# Swapping side chains on a minibinder for a nucleoside hydrolase

The target is an inosine/uridine-preferring nucleoside hydrolase domain-containing protein from the Terrabacteria group. Its site is a patch of helices and loops that mixes hydrophobic and charged side chains, and a 93-residue minibinder faces it with a beta sheet.

Target sequence: MIPKKVILDCDPGSDDAIAMMLAMKSDAIDLIGVTTVNGNRIVPKTTENALRVVQFMKSSVPVYRGCEEPIICNEIPGRKPGLPRVTLNDCHGDFLPLPEAEIRTEKEHAVFYLVKTLMESEGDIYVAAVGPLTNLAMALRIEPKIAGKIKQLVIMGGGHCGANASPAAEFNFYADPEAAKIVMDSAIPKVILPLDATWRACLSEEKCKELAQLGTPEAKVAAALVQKRIDNLKVNDVSEHNYALRHQAGTVAGAMLYRYDNHMAPIHDALAIAYLINENVVTELADANVDIDIAGGLCDGRMVADFHNTKKCKAPVTAKVALNSDAGLFTDMLFAALGK

Starting binder: SIDVEEVFEEAKKVIKEDYDIDVDDPELGFKVKRKVHFLSDDNLIFRIALISKDGDWAVFYVFVLDGKMKVDAFGAGGPNNRLANKVVKAEEN

A model of the two together, with the target as the first chain:
């Protein structure tokens, strides 16, 4: 068994931290680099958080600091500004509850690392992107040939039926819609794990307590991060009386309402790593032409997935969109990795 | 070390030659927003955002990589599509 070589592009936060822990604890993953990007926090903070996780896990994986802002700058009049500072991850403040990093990043910028490493590779590197796609889009525009050097790009981002940053868009695509469009337009073989799939990858408070009882330092930290998110969901109970959607068992809308009604914390980013470990964690996966709304209106950053490719597709389909996931398998994988 | 002002002047020449956009056009009266982002000691990204007085805009990135310069348009838009049309035309050829 040969582990997959993976570069993880992320904007730590708590979800990203759990994804990093899963990648570092899995025998199926050879985590060869971590690249950081502006997203949940400014890049100095996302970088410090990545370093705290690497240090805590006693890993030697190199960390590369990446892009500080969206590709189309926030200064363009009439183009929507970058993300507001108010995010769901404010429950953890600016920094993860881990000791300050005594290790440092590599000297190279994440974008340069991506271009160089991918171009020097044998085309066997997987990339997991769980933050805004700015680093990847920039790398693609610097050297378009990297599209043929990525074995598979797994993206946590977007929403076909779901949204969280706006009524129409998911946070990672909303944060840098032009970067998302550049990546979607590329020839990279890509698997997109949108909110439709990632909202199933949730822990209840009961499961969070079981995670804490596994006895490893990693599981205790992961459980604390998840519990904080559960606590925040308890104070933001928005779905109590949406009965029509609540009773549609098995739909994306029903899954979203179930999560709110039961205060279950999704671990969106960890599903991307789980997929690289065991693709059966995704239960519905469909080819689609994917485009991104970049017009700056109500739907700015929305993923537009065309599953009816047969009449309008003039180019090869390079995207597969996850429509559902196995919550039980995801939970079992997380417990097995963090319990070791 | 890289001289950012020399990069900017050379980039304006490339933008005019390749995209038919004159950064110094007095009729369009561009507000020019610039930001440098270093990739390493000798490699950088130089973002140039142009905003005309009537609200049309274009964003260019200048890549200086191992002594070679490349200029690439990352987006354009606005109410008149003036810059967007020029970018599309340039990319068709």
């Amino acid at each position: 068994m040969i582990p997959k070589k993976v570069i993880l592009d992320c904007d730590p936060g708590s979800d990203d931290a759990i994804a990093m822990m899963l990648a570092m604890k899995s025998d199926a993953i050879d985590l060869i680099g971590v690249t950081t990007v502006n997203g949940n926090r400014i890049v100095p903070k996302t970088t410090e958080n990545a370093l705290r996780v690497v240090q805590f896990m006693k890993s030697s994986v190199p960390v590369y600091r990446g892009c500080e802002e969206p590709i189309i700058c926030n200064e363009i009049p009439g183009r929507k500004p970058g993300l507001p500072r108010v995010t769901l991850n404010d429950c953890h403040g600016d920094f993860l509850p881990l000791p300050e990093a005594e290790i440092r990043t590599e000297k190279e910028h994440a974008v340069f690392y991506l271009v160089k490493t991918l171009m020097e590779s044998e085309g066997d590197i997987y990339v997991a992107a769980v933050g805004p796609l700015t680093n990847l889009a920039m790398a693609l525009r610097i050297e378009p040939k990297i599209a043929g050097k990525i074995k598979q790009l797994v993206i946590m981002g977007g929403g076909h039926c779901g949204a969280n940053a706006s009524p129409a868009a998911e946070f990672n695509f909303y944060a840098d819609p032009e970067a998302a469009k550049i990546v979607m337009d590329s020839a990279i073989p890509k698997v997109i794990l949108p909110l439709d799939a990632t909202w199933r990858a949730c822990l209840s408070e009961e499961k969070c307590k079981e995670l804490a009882q596994l006895g490893t330092p990693e599981a205790k930290v992961a459980a604390a991060l998840v519990q904080k998110r559960i606590d925040n969901l308890k104070v933001n109970d928005v779905s109590e009386h949406n009965y029509a959607l609540r009773h549609q068992a098995g739909t994306v809308a029903g899954a979203m309402l179930y999560r709110y009604d039961n205060h279950m914390a999704p671990i969106h980013d960890a599903l991307a790593i789980a997929y690289l470990i065991n693709e059966n964690v995704v239960t519905e996966l469909a080819d689609a032409n994917v485009d991104i709304d970049i017009a700056g209106g109500l739907c700015d950053g929305r993923m537009v997935a065309d599953f009816h490719n047969t009449k309008k597709c003039k180019a090869p389909v390079t995207a597969k969109v996850a429509l559902n996931s196995d919550a039980g398998l995801f939970t079992d994988m997380l417990f097995a990795a963090l319990g070791k | 070390s890289i001289d950012v002002e020399e990069v900017f002047e050379e980039a304006k020449k490339v933008i005019k030659e390749d995209y038919d956009i004159d950064v110094d056009d007095p009729e369009l009266g561009f507000k020019v927003k610039r930001k440098v982002h270093f990739l390493s000691d000798d490699n950088l990204i130089f973002r140039i955002a142009l905003i005309s007085k009537d609200g049309d805009w274009a964003v260019f990135y200048v890549f200086v990589l191992d002594g070679k310069m490349k200029v690439d348009a990352f987006g354009a838009g606005g109410p008149n599509n003036r810059l967007a049309n020029k970018v599309v035309k340039a990319e068709e050829n």

All structures here are computed, and each change in binding reflects how a predictive model rates the interface, not a measurement. Every trial modifies the parent, the best design up to that point, and all swaps are in the binder.

## Trial 1: R47->W

What does R47->W do on the second strand?

It is predicted to diminish binding greatly. Arginine forms a salt bridge with target E69, whereas tryptophan lies against target I71 and M138. The binder shifts, breaking the hydrogen bonds from its L39 and Y61 to the backbones of target H109 and I71. Hydrophobic contact seems a poor substitute for the charge pair.

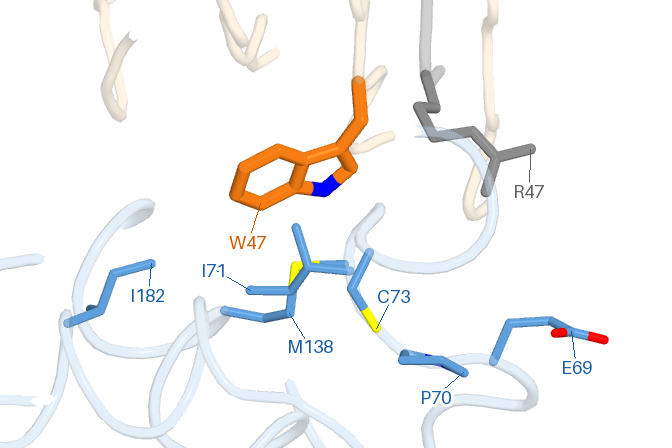
R47->W near target E69, I71 and M138, with the old side chain gray, the new one orange and target residues blue. Here and below, any dashes link polar atoms that lie close in one sampled model; the discussion ignores those that don't recur across predictions.

## Trial 2: Y61->E

How does Y61->E fare on the third strand?

It ranks far worse. Tyrosine touches target I71 and M138 and hydrogen-bonds to the I71 backbone. Glutamate instead pairs with target R141, while binder K70 and D72 lose their bonds to that arginine. The new salt bridge apparently displaces existing interactions, on top of the cost of removing the ring.

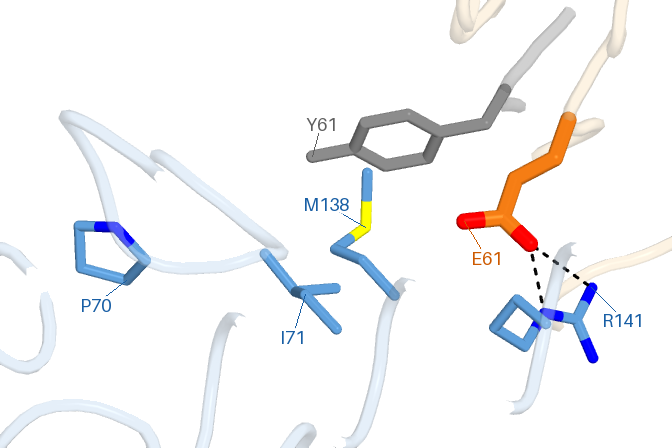
Y61->E beside target I71, M138 and R141.

## Trial 3: F63->D + A73->W

What comes of combining F63->D and A73->W?

The ranking is essentially unchanged. Phenylalanine meets target M138, R141 and I142, of which aspartate keeps only I142. Tryptophan preserves alanine's backbone hydrogen bond to target R141. Binder F38 settles against target H109 and F112 as binder L39 leaves H109, so gains may offset losses.

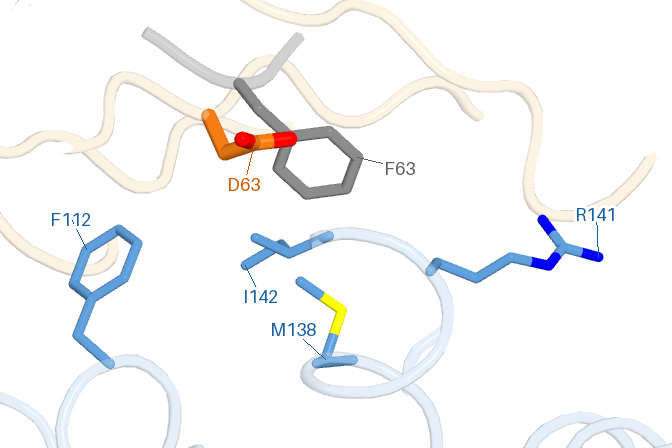
F63->D near target M138, R141 and I142.

## Trial 4: R47->P + G75->A

How does the design respond to R47->P + G75->A?

It underperforms badly in silico. Proline trades the salt bridge with target E69 for contact with target I71 and I72, and position 75 only grazes the target before and after. The binder moves, and its Y61 loses the hydrogen bond to target I71. Proline, lacking a backbone NH, may also disturb the strand, though the swaps' effects cannot be separated.

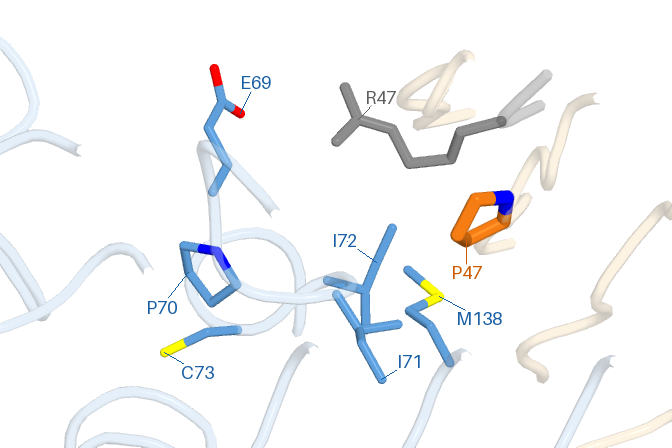
R47->P near target E69, I71 and I72.

## Trial 5: R47->Y + L65->R

And R47->Y together with L65->R?

This is expected to be a much weaker binder. Tyrosine rests on target I71 and M138, leaving the salt bridge to E69 behind. Leucine 65 only brushes target I142, while arginine there pairs with target E143. The displaced binder resembles that of trial 1, which points toward the loss of R47 without proving it.

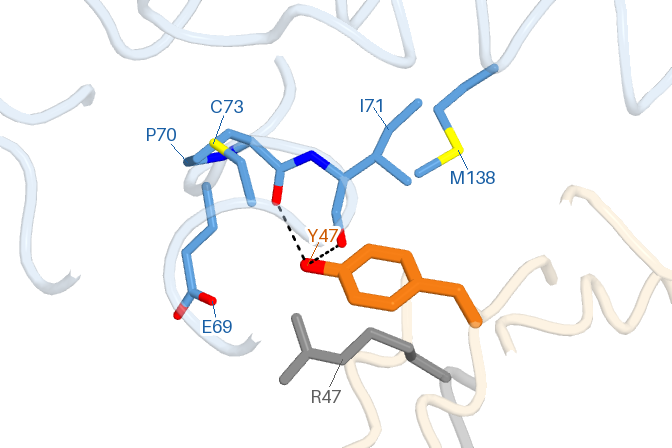
R47->Y near target E69, I71 and M138.

## Trial 6: R47->W + F74->S

Where does R47->W + F74->S rank?

It ranks far worse than the parent. Tryptophan replaces the bridge to target E69 with packing on target I71 and I72, and the binder shifts. On the fourth strand, F74 nestles among target I71, I72, M138, R141 and I182, a patch serine hardly reaches. Since R47->W does so poorly alone, serine's share is unclear.

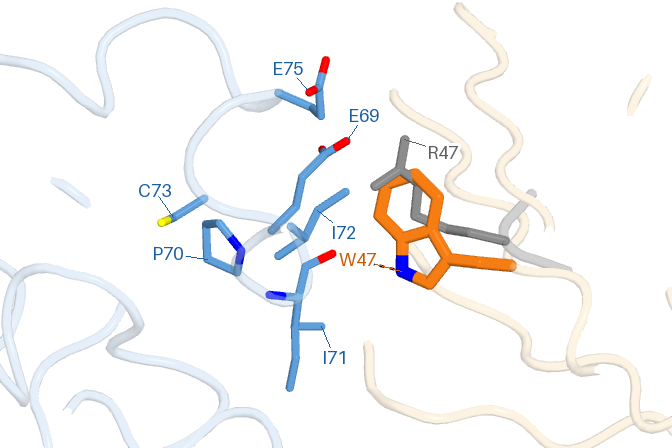
R47->W beside target E69, I71 and I72.

## Trial 7: A49->E + F74->D

What is the effect of A49->E + F74->D?

The pair is expected to hurt considerably. Position 49 has no lasting target contact either way. Aspartate 74 forms a salt bridge with target R141 but abandons the ring's hydrophobic contacts. The binder repositions and its R47 parts from target E69. A charge plausibly suits this greasy patch poorly, although A49->E may contribute.

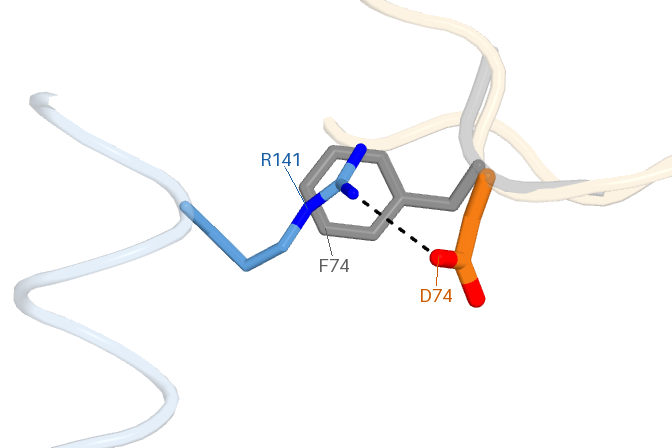
F74->D near target R141, with the old binder laid onto the new pose.

## Trial 8: N80->Y

What happens with N80->Y, in a binder loop?

Predicted binding stays about level. Neither asparagine nor tyrosine makes steady contact with the target, so the ring seems to have nothing to act on.

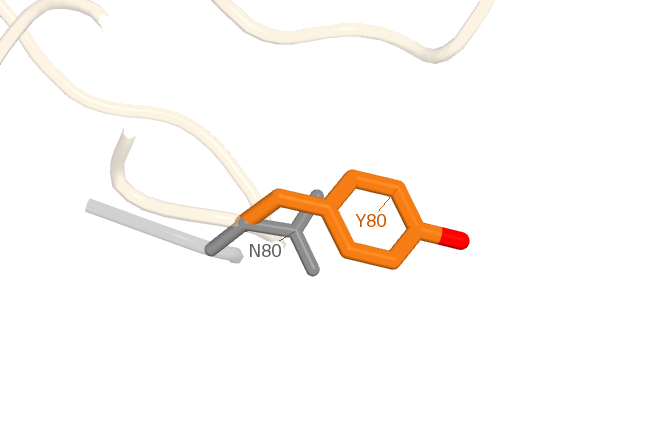
N80->Y, with no target residue close enough to draw.

## Trial 9: K33->L + Y61->F

How do K33->L and Y61->F perform together?

They are predicted to diminish binding sharply. Leucine presses on target E75, which lysine only skims. Phenylalanine retains tyrosine's contacts with target I71 and M138 but has no hydroxyl to bond with the I71 backbone. Y61->E also loses that bond, suggesting it matters, though K33->L is never tried alone.

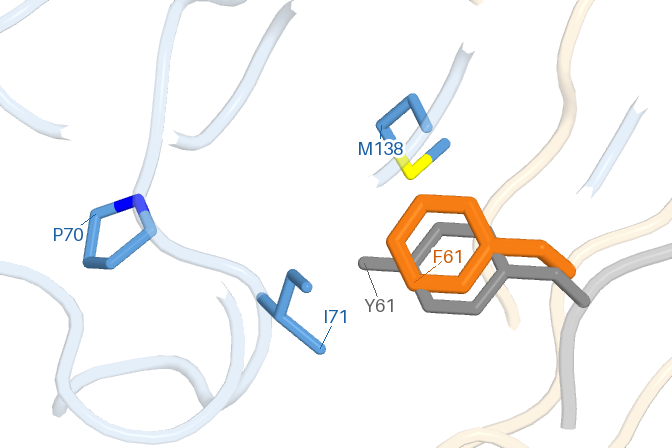
Y61->F beside target P70, I71 and M138.

## Trial 10: R47->E

What does reversing a charge with R47->E do?

The variant underperforms in silico. The salt bridge gives way to a negative charge close to the equally negative target E69. Binder K33 now pairs with E69, which may explain why the drop is smaller than in the other trials at position 47.

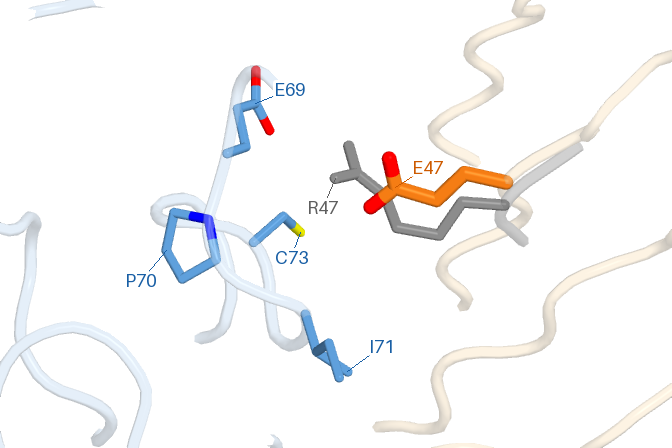
R47->E near target E69, P70 and I71.

## Trial 11: F38->Y + I51->M

What about F38->Y + I51->M?

This design outperforms the parent in silico and takes its place. Either ring at 38 just brushes target H109, and methionine leans on target P77 as isoleucine does. Binder V59 gains contact with target E75, but such small differences do not explain the gain, and neither swap can be credited alone.

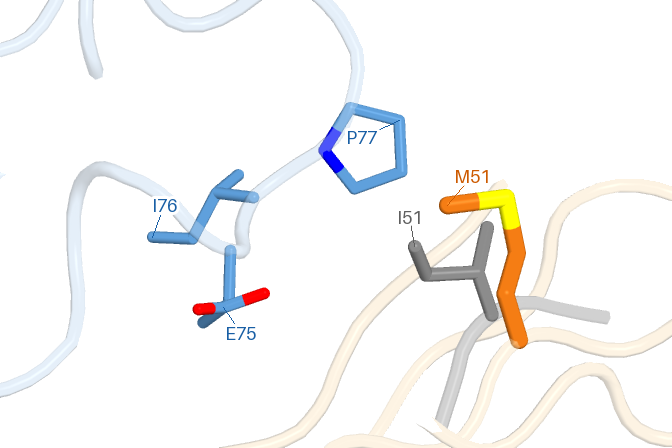
I51->M beside target E75, I76 and P77.

## Trial 12: L65->M

With Y38 and M51 in place, what does L65->M do?

It is predicted to boost binding, and the variant becomes the parent. Where leucine scarcely reaches target I142, methionine fits against target F112, V115 and I142. Its longer, flexible side chain probably fills this hydrophobic patch better. Binder Y38 also takes over from L39 against target H109 and F112, and hydrogen-bonds to the backbone of target K107.

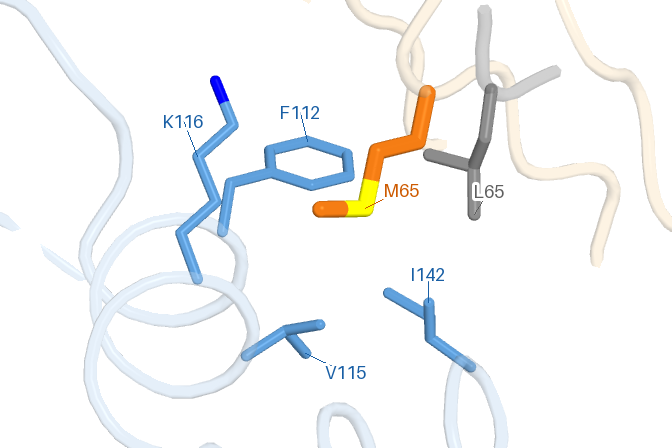
L65->M among target F112, V115 and I142.

## Trial 13: D72->Q + F74->A

How does this parent take D72->Q + F74->A?

The result is expected to be a weaker binder. Glutamine exchanges aspartate's salt bridge with target R141 for a hydrogen bond to its backbone. Alanine is too short to fill the ring's place among target I71, I72, M138, R141 and I182. Either loss could be responsible.

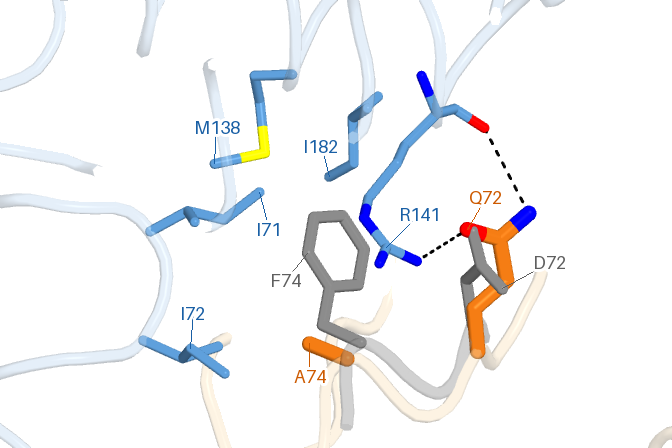
F74->A + D72->Q near target I71, I72, M138, R141 and I182.

## Trial 14: G75->F

What follows from G75->F on the fourth strand?

It ranks about the same, so the parent stays. Glycine is barely in touch with target I72, while phenylalanine meets target I72, E178, I182 and I294. However, binder F74 loses target I72 and binder W57 loses target P77, so the ring may redistribute packing more than improve it.

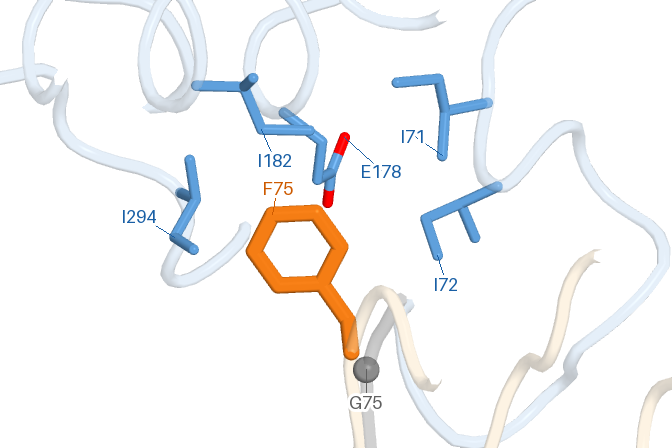
G75->F near target I72, E178, I182 and I294.

## What does this target want from a binder?

The best design comes from trial 12. It carries F38->Y + I51->M + L65->M and ranks far better than the start, with a confidently predicted interface.

Final binder: SIDVEEVFEEAKKVIKEDYDIDVDDPELGFKVKRKVHYLSDDNLIFRIALMSKDGDWAVFYVFVMDGKMKVDAFGAGGPNNRLANKVVKAEEN

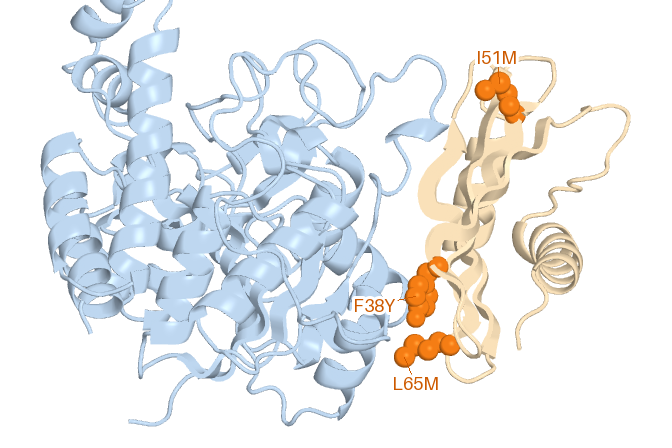
The final complex, with the target pale blue, the binder pale orange and side chains that differ from the start as orange spheres.

The predictions favor a hydrophobic sheet face held by specific polar bonds. Binder position 47 prefers arginine, which pairs with target E69 and, in the final design, E75. Position 61 prefers tyrosine, which both packs and bonds to the backbone of target I71. Position 65 favors methionine against target F112, V115 and I142.

Evidence from paired swaps is less direct, but supports a large hydrophobic ring at binder 74, aspartate at 72 opposite target R141, and Y38 together with M51.

The predictions discourage replacing binder R47 with uncharged or acidic residues, and giving up the rings at 61 or 74 for new salt bridges. Extra bulk at 75 or 80 brings no expected benefit.